The target is a DUF7882 domain-containing protein from Microbacterium. Its binding site combines a helical surface with an exposed strand near the C-terminus, and the binder is an 82-residue minibinder that lays a sheet across both.

Target sequence: MLMYADTAGIQVEDRLLEHIRLAVGQRLRRGESFMLNLTTDDNGNSLRRNLWISPSIPLQFVAFGSRTPQINRTWVQAMGDTEDSTGTMTVMTEAESIEYFEHKHTRLMSDLHGSRRAELIAS

Starting binder sequence: DEEENLPIIVEVMFKRKDGSLEYGPKEVKRKDAKKLARELLKKGKRLKVKEALVEVPLSKEKSLIYYYDGEKDEIQVYLYEN

Modelled complex:
Amino acid sequence: MLMYADTAGIQVEDRLLEHIRLAVGQRLRRGESFMLNLTTDDNGNSLRRNLWISPSIPLQFVAFGSRTPQINRTWVQAMGDTEDSTGTMTVMTEAESIEYFEHKHTRLMSDLHGSRRAELIAS
Amino acid sequence: DEEENLPIIVEVMFKRKDGSLEYGPKEVKRKDAKKLARELLKKGKRLKVKEALVEVPLSKEKSLIYYYDGEKDEIQVYLYEN
């Protein structure tokens, strides 16, 4: 459960919650503020939330299980990379994190063959 | 320096001659990332892959792209703007 300021808790599965905590925590420790985009299920419908995350706004990560979930650092990095790229950290599933990097690397390979975003500096 | 010892994720992709992709992120200390990138491309060369790519992040805006061109048998390094 993600507790944001004074609002009602947001239900988040424990393993996903732990990955959000790691990605968000990395930025909060540096004193950063950013938008967090989170989609949750509400009676079979998607509910999209945009939360302004700031060191000055209370935030709690409340796990229901007694065991620490297994960590996938690629998953944490993918969510962090969405914030670096857009200013909004987009919460995603573990499967989506793999797809995110696969698409990013396909774009990079394409760009190396003719985009001004890529400057050859050694060969 | 303290940032040089922080772990980062370098993203690795091999494209084999049959067109298949192998993707495997690697965690490494920032100070070792360039060395790992070159070692991974050397592995791609030994495996005779069509192409290999390793992205080493520098900042929010920029990355180094280590690229192996299997046709030229050449390693190239690019500065890439995200």

At the start, the binder's fifth strand pairs with the target backbone between Arg117 and Ala122, while the face of its sheet covers the target helix bearing Phe101, His105, Leu108, Met109 and Leu112. All structures here are predictions, and the effects on binding are computed from them rather than measured. Each variant is built on and compared with the best design so far, called the template.

The first variant has phenylalanine in place of Met13, which sits on the binder's first strand against target Met109. Predicted binding is greatly improved, and this becomes the template. The ring lies against target Phe101 and His105, and the pose adjusts so that binder Leu21 meets target Glu102 and His105. A flat, rigid side chain probably fits this aromatic patch better than a flexible methionine.

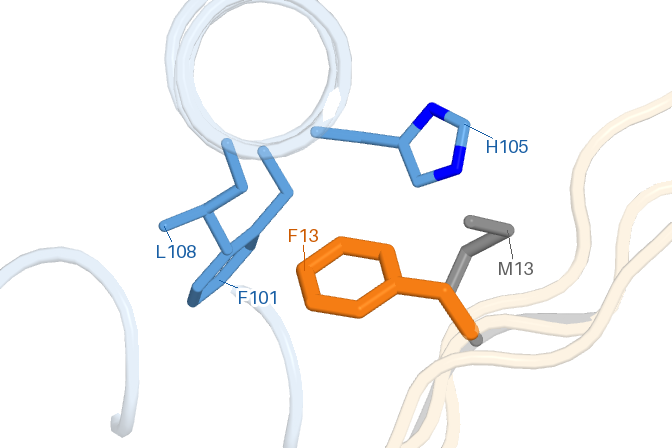
Phenylalanine (orange) in place of Met13 (gray), with the old binder laid onto the new pose and target Phe101, His105 and Leu108 in blue. These views use one predicted model apiece and draw its polar contacts as dashes; the text goes by what most predictions agree on, which may be fewer bonds.

Next come tyrosine in place of Ile75, which only grazes target Ala122 and Ser123, and asparagine in place of Glu81, whose backbone hydrogen-bonds to target Arg117. Predicted binding is essentially unchanged, so the template stays. The tyrosine remains peripheral and the asparagine keeps the backbone bonds, suggesting that neither of these fifth-strand side chains contributes much.

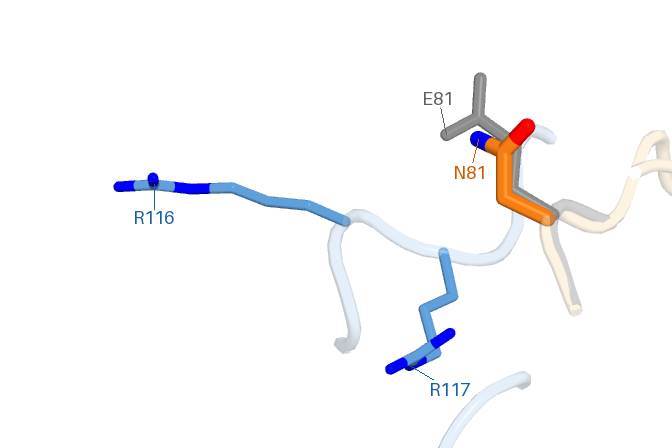
Asparagine in place of Glu81, beside target Arg116 and Arg117.

Another variant combines tryptophan in place of Ile9, tyrosine in place of Leu21 and asparagine in place of Leu79. In the template, Ile9 touches target Gln77, Leu21 reaches from the second strand to target Glu102 and His105, and Leu79 pairs with the backbone of target Glu119. The variant ranks lower. Trp9 adds target Arg73 and Asn79 adds target Ile121, but Tyr21 has no stable partner and binder Phe13 loses target Phe101. Looser packing on the helix may outweigh the gains, though no single mutation can be blamed.

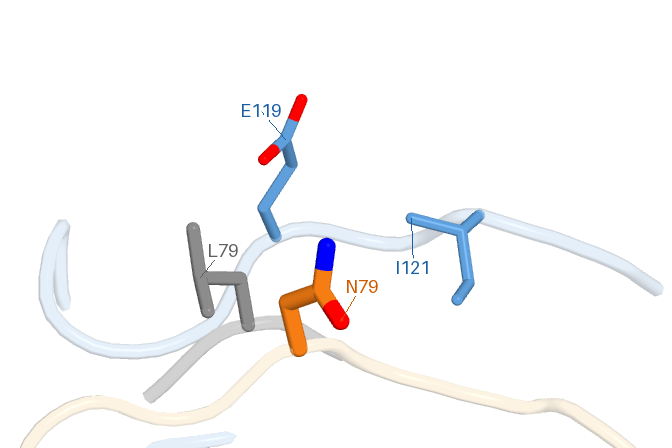
Asparagine in place of Leu79, with target Glu119 and Ile121.

Asparagine in place of Leu79 returns with leucine in place of Phe13 and tryptophan in place of Glu81. This alters the ring on target Phe101 and His105, along with the residues paired to target Glu119 and Arg117. The modelled interaction gets much weaker. Asn79 gains a hydrogen bond to target Glu119 and Trp81 lies along target Arg117 and Glu119, but Leu13 holds only target His105. Losing the aromatic ring is a plausible cause.

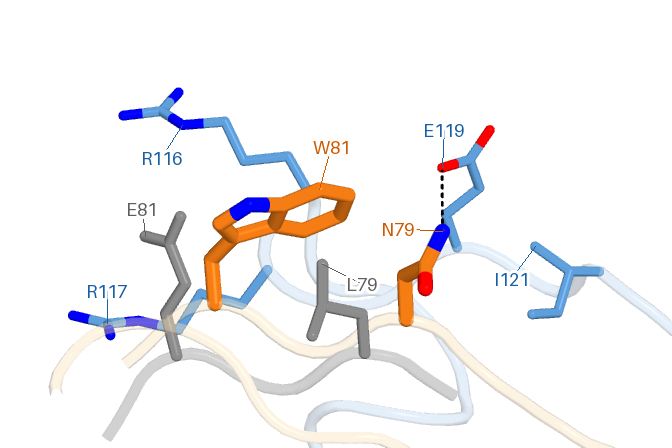
Asparagine in place of Leu79 and tryptophan in place of Glu81, with target Arg116, Arg117, Glu119 and Ile121.

Lysine in place of Leu79 is tested alone, at the backbone pairing with target Glu119. It scores about level with the template and is not kept. The pairing persists, and the new positive charge forms no salt bridge with the glutamate. Main-chain hydrogen bonds presumably account for the tolerance.

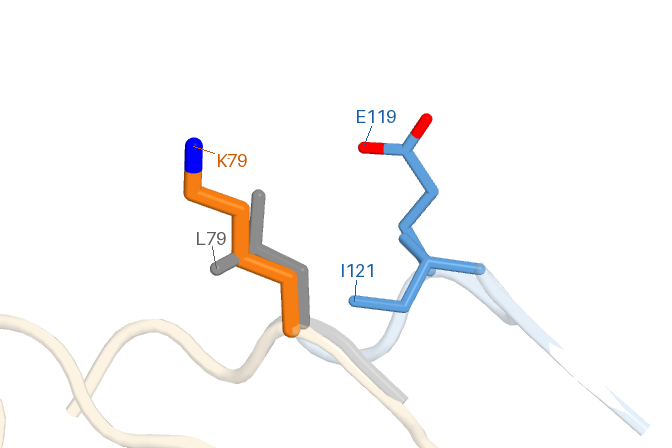
Lysine in place of Leu79, near target Glu119 and Ile121.

The next variant puts phenylalanine in place of Leu21, which touches target Glu102 and His105, and glutamate in place of Leu53, a third-strand residue resting on target Leu108. Predicted binding is reduced. Phe21 reaches target Ile98, Phe101 and Glu102, while binder Phe13 loses its contact with Phe101. Glu53 still meets target Leu108. The two binder rings may compete for one surface, and a carboxylate against leucine is probably costly to desolvate.

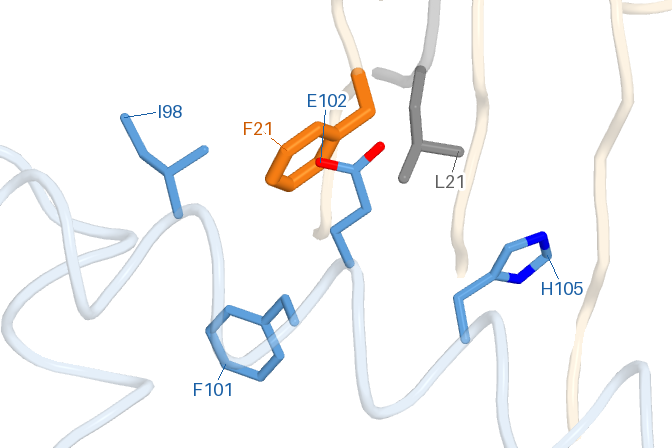
Phenylalanine in place of Leu21, with target Ile98, Phe101, Glu102 and His105.

Alanine in place of Gly70, a loop residue without a lasting target contact, comes with aspartate in place of Glu81, the backbone partner of target Arg117. The ranking hardly moves, and the template is retained. Ala70 stays off the interface, while the aspartate keeps the backbone bonds and rests against target Arg117. Again, the main chain seems to do the work at binder position 81.

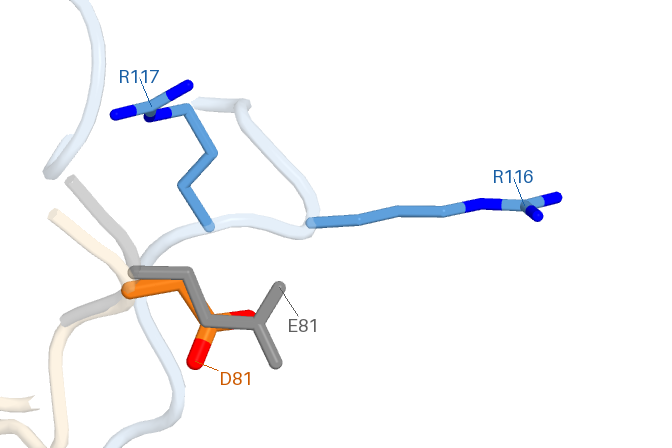
Aspartate in place of Glu81, beside target Arg116 and Arg117.

Then come aspartate in place of Leu21, phenylalanine in place of Leu79 and isoleucine in place of Asn82. Leu21 contacts target Glu102 and His105, while the other two make backbone hydrogen bonds to target Glu119 and Arg117, respectively. This variant scores far below the template. Asp21 brings a negative charge close to target Glu102, Phe79 keeps its pairing, and Ile82 loses the bond to target Arg117. Charge repulsion and a loosened C-terminus could both contribute.

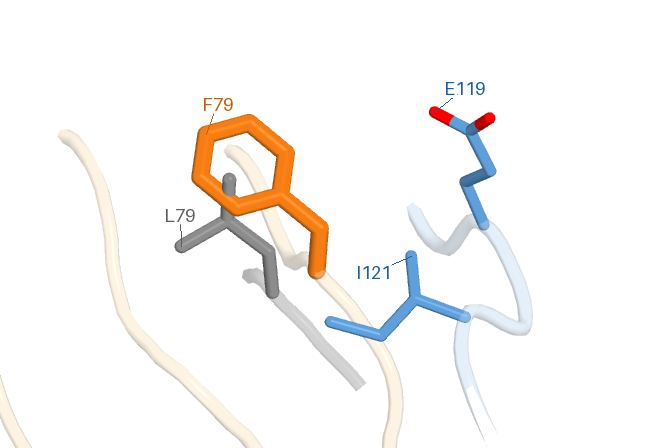
Phenylalanine in place of Leu79, with target Glu119 and Ile121.

Aspartate in place of Glu51 is combined with arginine in place of Leu79. Glu51, on the third strand, hydrogen-bonds to target His105 and touches Met109, and Leu79 offers only its backbone to target Glu119. The modelled interaction gets stronger, and both mutations enter the template. Asp51 keeps the same partners with a shorter side chain, while Arg79 adds a salt bridge to target Glu119 and contact with Ile121. Binder Phe13 now also reaches target Lys104 and Leu108, and binder Lys15 meets target His105. Closer seating on the helix may therefore matter, and the salt bridge cannot be credited on its own.

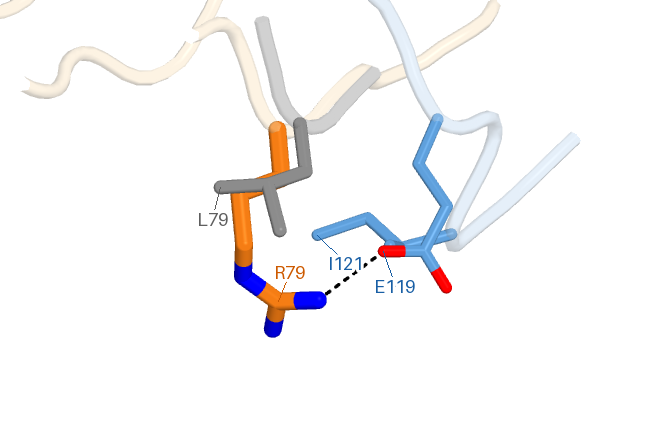
Arginine in place of Leu79, with target Glu119 and Ile121.

The following variant has valine in place of Ile65, isoleucine in place of Val77 and leucine in place of Arg79. Ile65 extends from the fourth strand to target Leu112, Val77 pairs with target Ile121 and Ala122, and Arg79 bridges to target Glu119. It ranks lower. Val65 and Ile77 retain their partners, while Leu79 keeps only the backbone pairing. The lost arginine contacts are the most visible difference, but a subtly poorer fit at either of the other positions could be responsible.

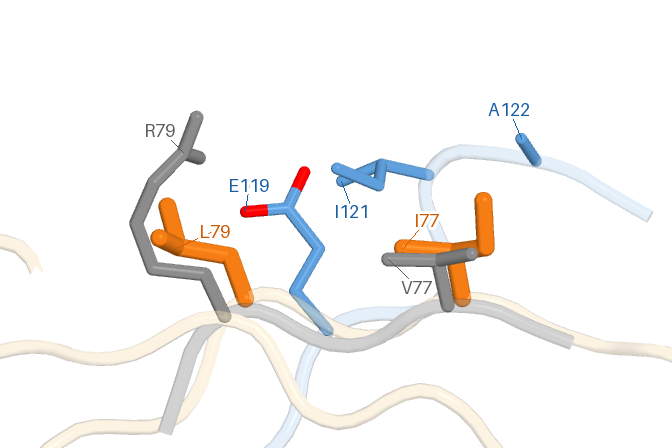
Isoleucine in place of Val77 and leucine in place of Arg79, with target Glu119, Ile121 and Ala122.

Valine in place of Glu55, valine in place of Leu64 and asparagine in place of Glu81 are tried together. Glu55 forms a salt bridge with target Lys104, Leu64 brushes target Ile121, and Glu81 pairs with target Arg117. Predicted binding is improved, and all three are carried forward. Val55 gives up the bridge and just skims target Leu108, Val64 makes no lasting contact, and Asn81 adds packing against target Arg117. Binder Leu53 now spans target His105, Leu108 and Met109. Valine's preference for strands may help settle the sheet, particularly as Asn81 appeared earlier without benefit, but the effects are not separated.

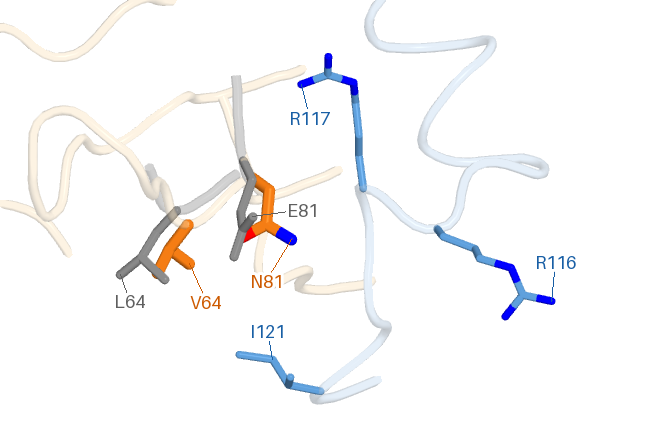
Asparagine in place of Glu81 and valine in place of Leu64, with target Arg116, Arg117 and Ile121.

Proline in place of Asp51 changes the residue that hydrogen-bonds to target His105 and touches Met109. The variant scores below the new template. Proline touches both target residues but cannot supply the side-chain hydrogen bond. That loss, perhaps together with proline's awkward fit in a strand, is the likely reason.

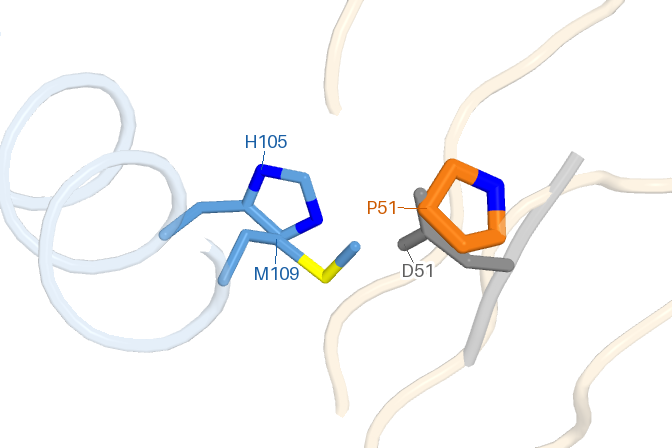
Proline in place of Asp51, with target His105 and Met109.

Next are isoleucine in place of Phe13, glycine in place of Asp51 and glutamate in place of Arg79. Phe13 covers target Phe101, Lys104, His105 and Leu108, Asp51 engages target His105 and Met109, and Arg79 bridges to target Glu119. Predicted binding is sharply reduced. Ile13 retains only target His105, Gly51 leaves the interface, and Glu79 sets a like charge beside target Glu119. Each change could plausibly cost something.

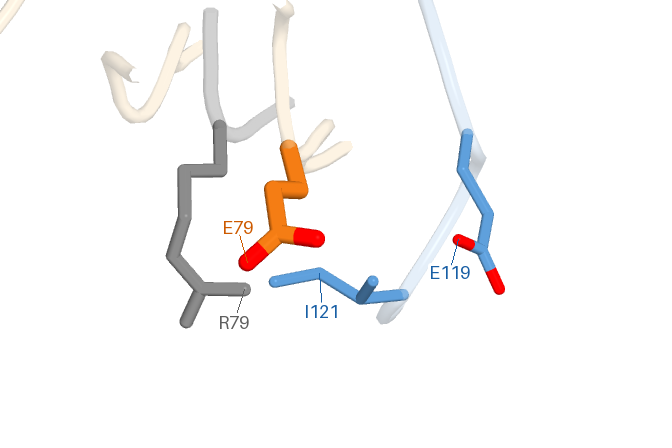
Glutamate in place of Arg79, near target Glu119 and Ile121.

Tryptophan in place of Arg79 is a single mutation of the side chain that engages target Glu119 and Ile121. The modelled interaction is about as strong as before, and the template stands. Tryptophan preserves the backbone pairing and the contact with target Ile121, which suggests that the salt bridge is dispensable.

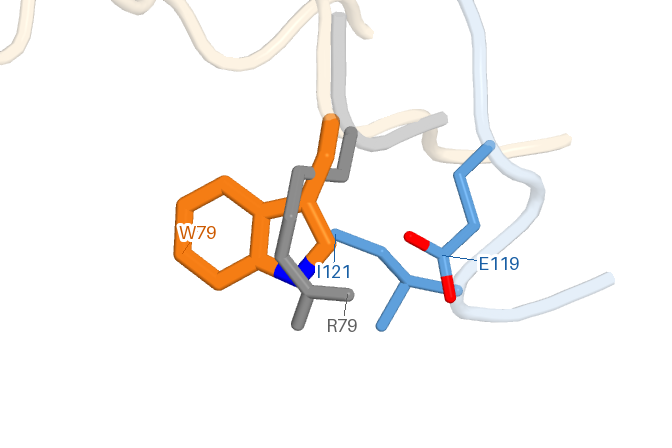
Tryptophan in place of Arg79, with target Glu119 and Ile121.

Another combination is arginine in place of Lys15, valine in place of Ile65 and lysine in place of Arg79. Lys15 lies against target His105, Ile65 against target Leu112, and Arg79 against target Glu119 and Ile121. The variant ranks far lower. Arg15 gains a salt bridge to target Glu102 and a hydrogen bond to His105, Val65 keeps its partner, and Lys79 retains just the backbone pairing. These contacts do not readily explain so large a drop. Val65 recurs in a lower-ranked variant, which makes it a suspect, though an unproven one.

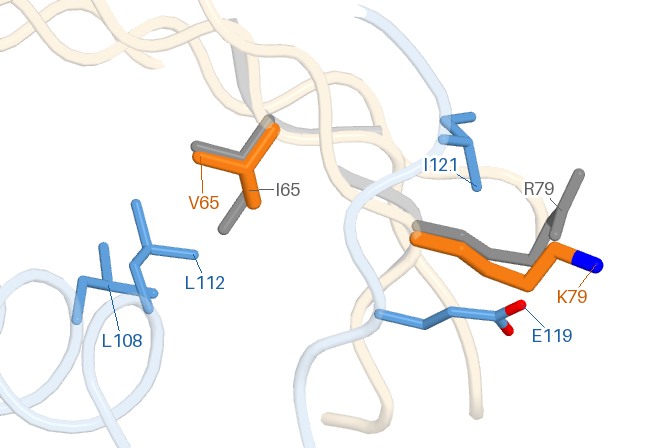
Lysine in place of Arg79 and valine in place of Ile65, with target Leu108, Leu112, Glu119 and Ile121.

Valine in place of Leu53 shortens the side chain that meets target His105, Leu108 and Met109. The modelled interaction gets much weaker. Valine scarcely reaches any of them, and since this is the only mutation, the inference is fairly direct: leucine's extra length fills space between sheet and helix that valine leaves open.

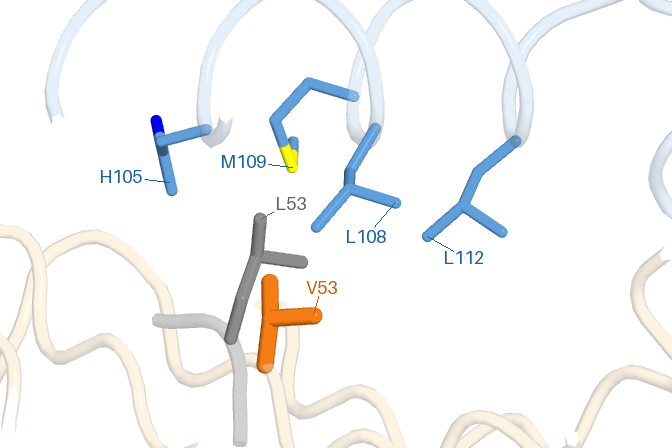
Valine in place of Leu53, with target His105, Leu108, Met109 and Leu112.

Leucine in place of Arg79, the partner of target Glu119 and Ile121, is now tested by itself. Predicted binding is effectively unchanged, and arginine stays in the template. Leucine lacks the salt bridge but holds the backbone pairing and the contact with target Ile121. This suggests that the earlier shifts seen on exchanging these two residues owed more to the accompanying mutations.

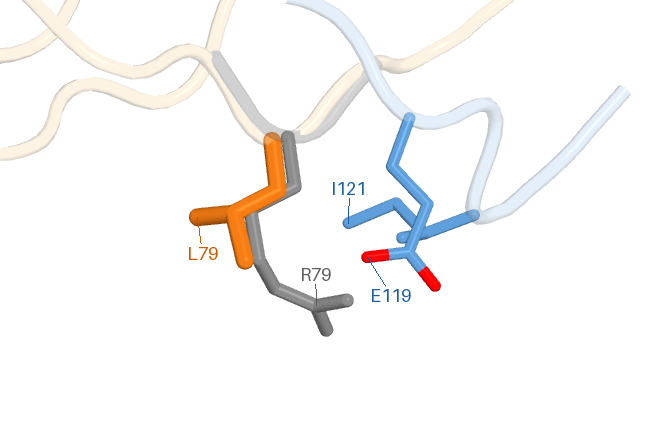
Leucine in place of Arg79, with target Glu119 and Ile121.

Isoleucine in place of Tyr23 comes with phenylalanine in place of Tyr67 and threonine in place of Asn81. Tyr23 touches target Thr74 and Phe101, Tyr67 covers target Met109 and Leu112, and Asn81 lies along target Arg117. The variant scores below the template. Ile23 and Phe67 keep the same partners, while Thr81 retains the backbone bonds but loses the packing. A smaller surface against target Phe101 may contribute, though the contacts leave the cause uncertain.

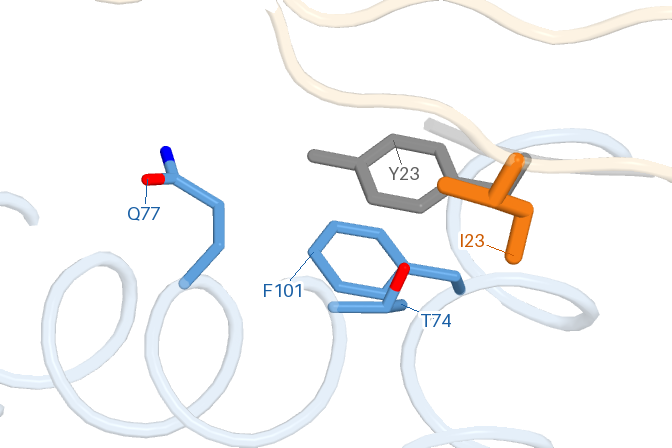
Isoleucine in place of Tyr23, with target Thr74, Gln77 and Phe101.

The best design overall is the template carrying Phe13, Asp51, Val55, Val64, Arg79 and Asn81. It ranks far higher than the start, and its interface is predicted with confidence.

Final binder sequence: DEEENLPIIVEVFFKRKDGSLEYGPKEVKRKDAKKLARELLKKGKRLKVKDALVVVPLSKEKSVIYYYDGEKDEIQVYRYNN

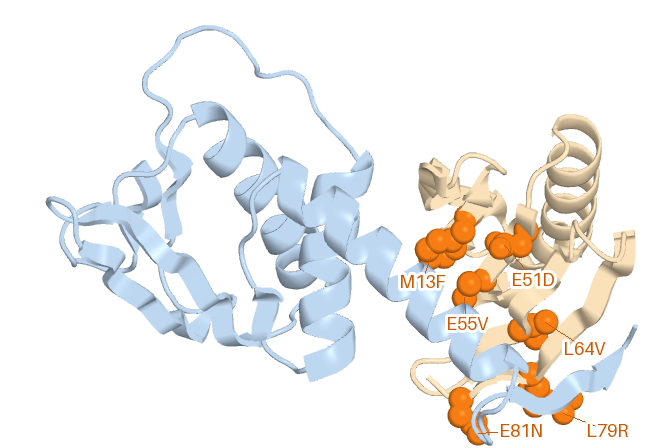
The whole final complex, with the target in pale blue, the binder in pale orange and the side chains that differ from the start as orange spheres.

Against this target, the predictions favor a binder that packs closely on the helix while pairing with the exposed strand. The clearest preferences are an aromatic ring at binder position 13, against target Phe101 and His105, and a hydrophobic side chain with leucine's reach at position 53, against target His105, Leu108 and Met109. Binder position 51 appears to suit a short hydrogen-bonding residue facing target His105. Binder Leu21, Tyr23, Ile65 and Tyr67 complete the packing and seem worth keeping, although that evidence comes only from combined mutations.

Along the strand, the predictions favor intact backbone hydrogen bonds from binder positions 77, 79, 81 and 82, with considerable side-chain freedom at 79 and 81. They argue against a smaller side chain at 13 or 53 and against proline at 51. Less certainly, they also disfavor acidic residues at binder positions 21, 53 and 79, which face target Glu102, Leu108 and Glu119.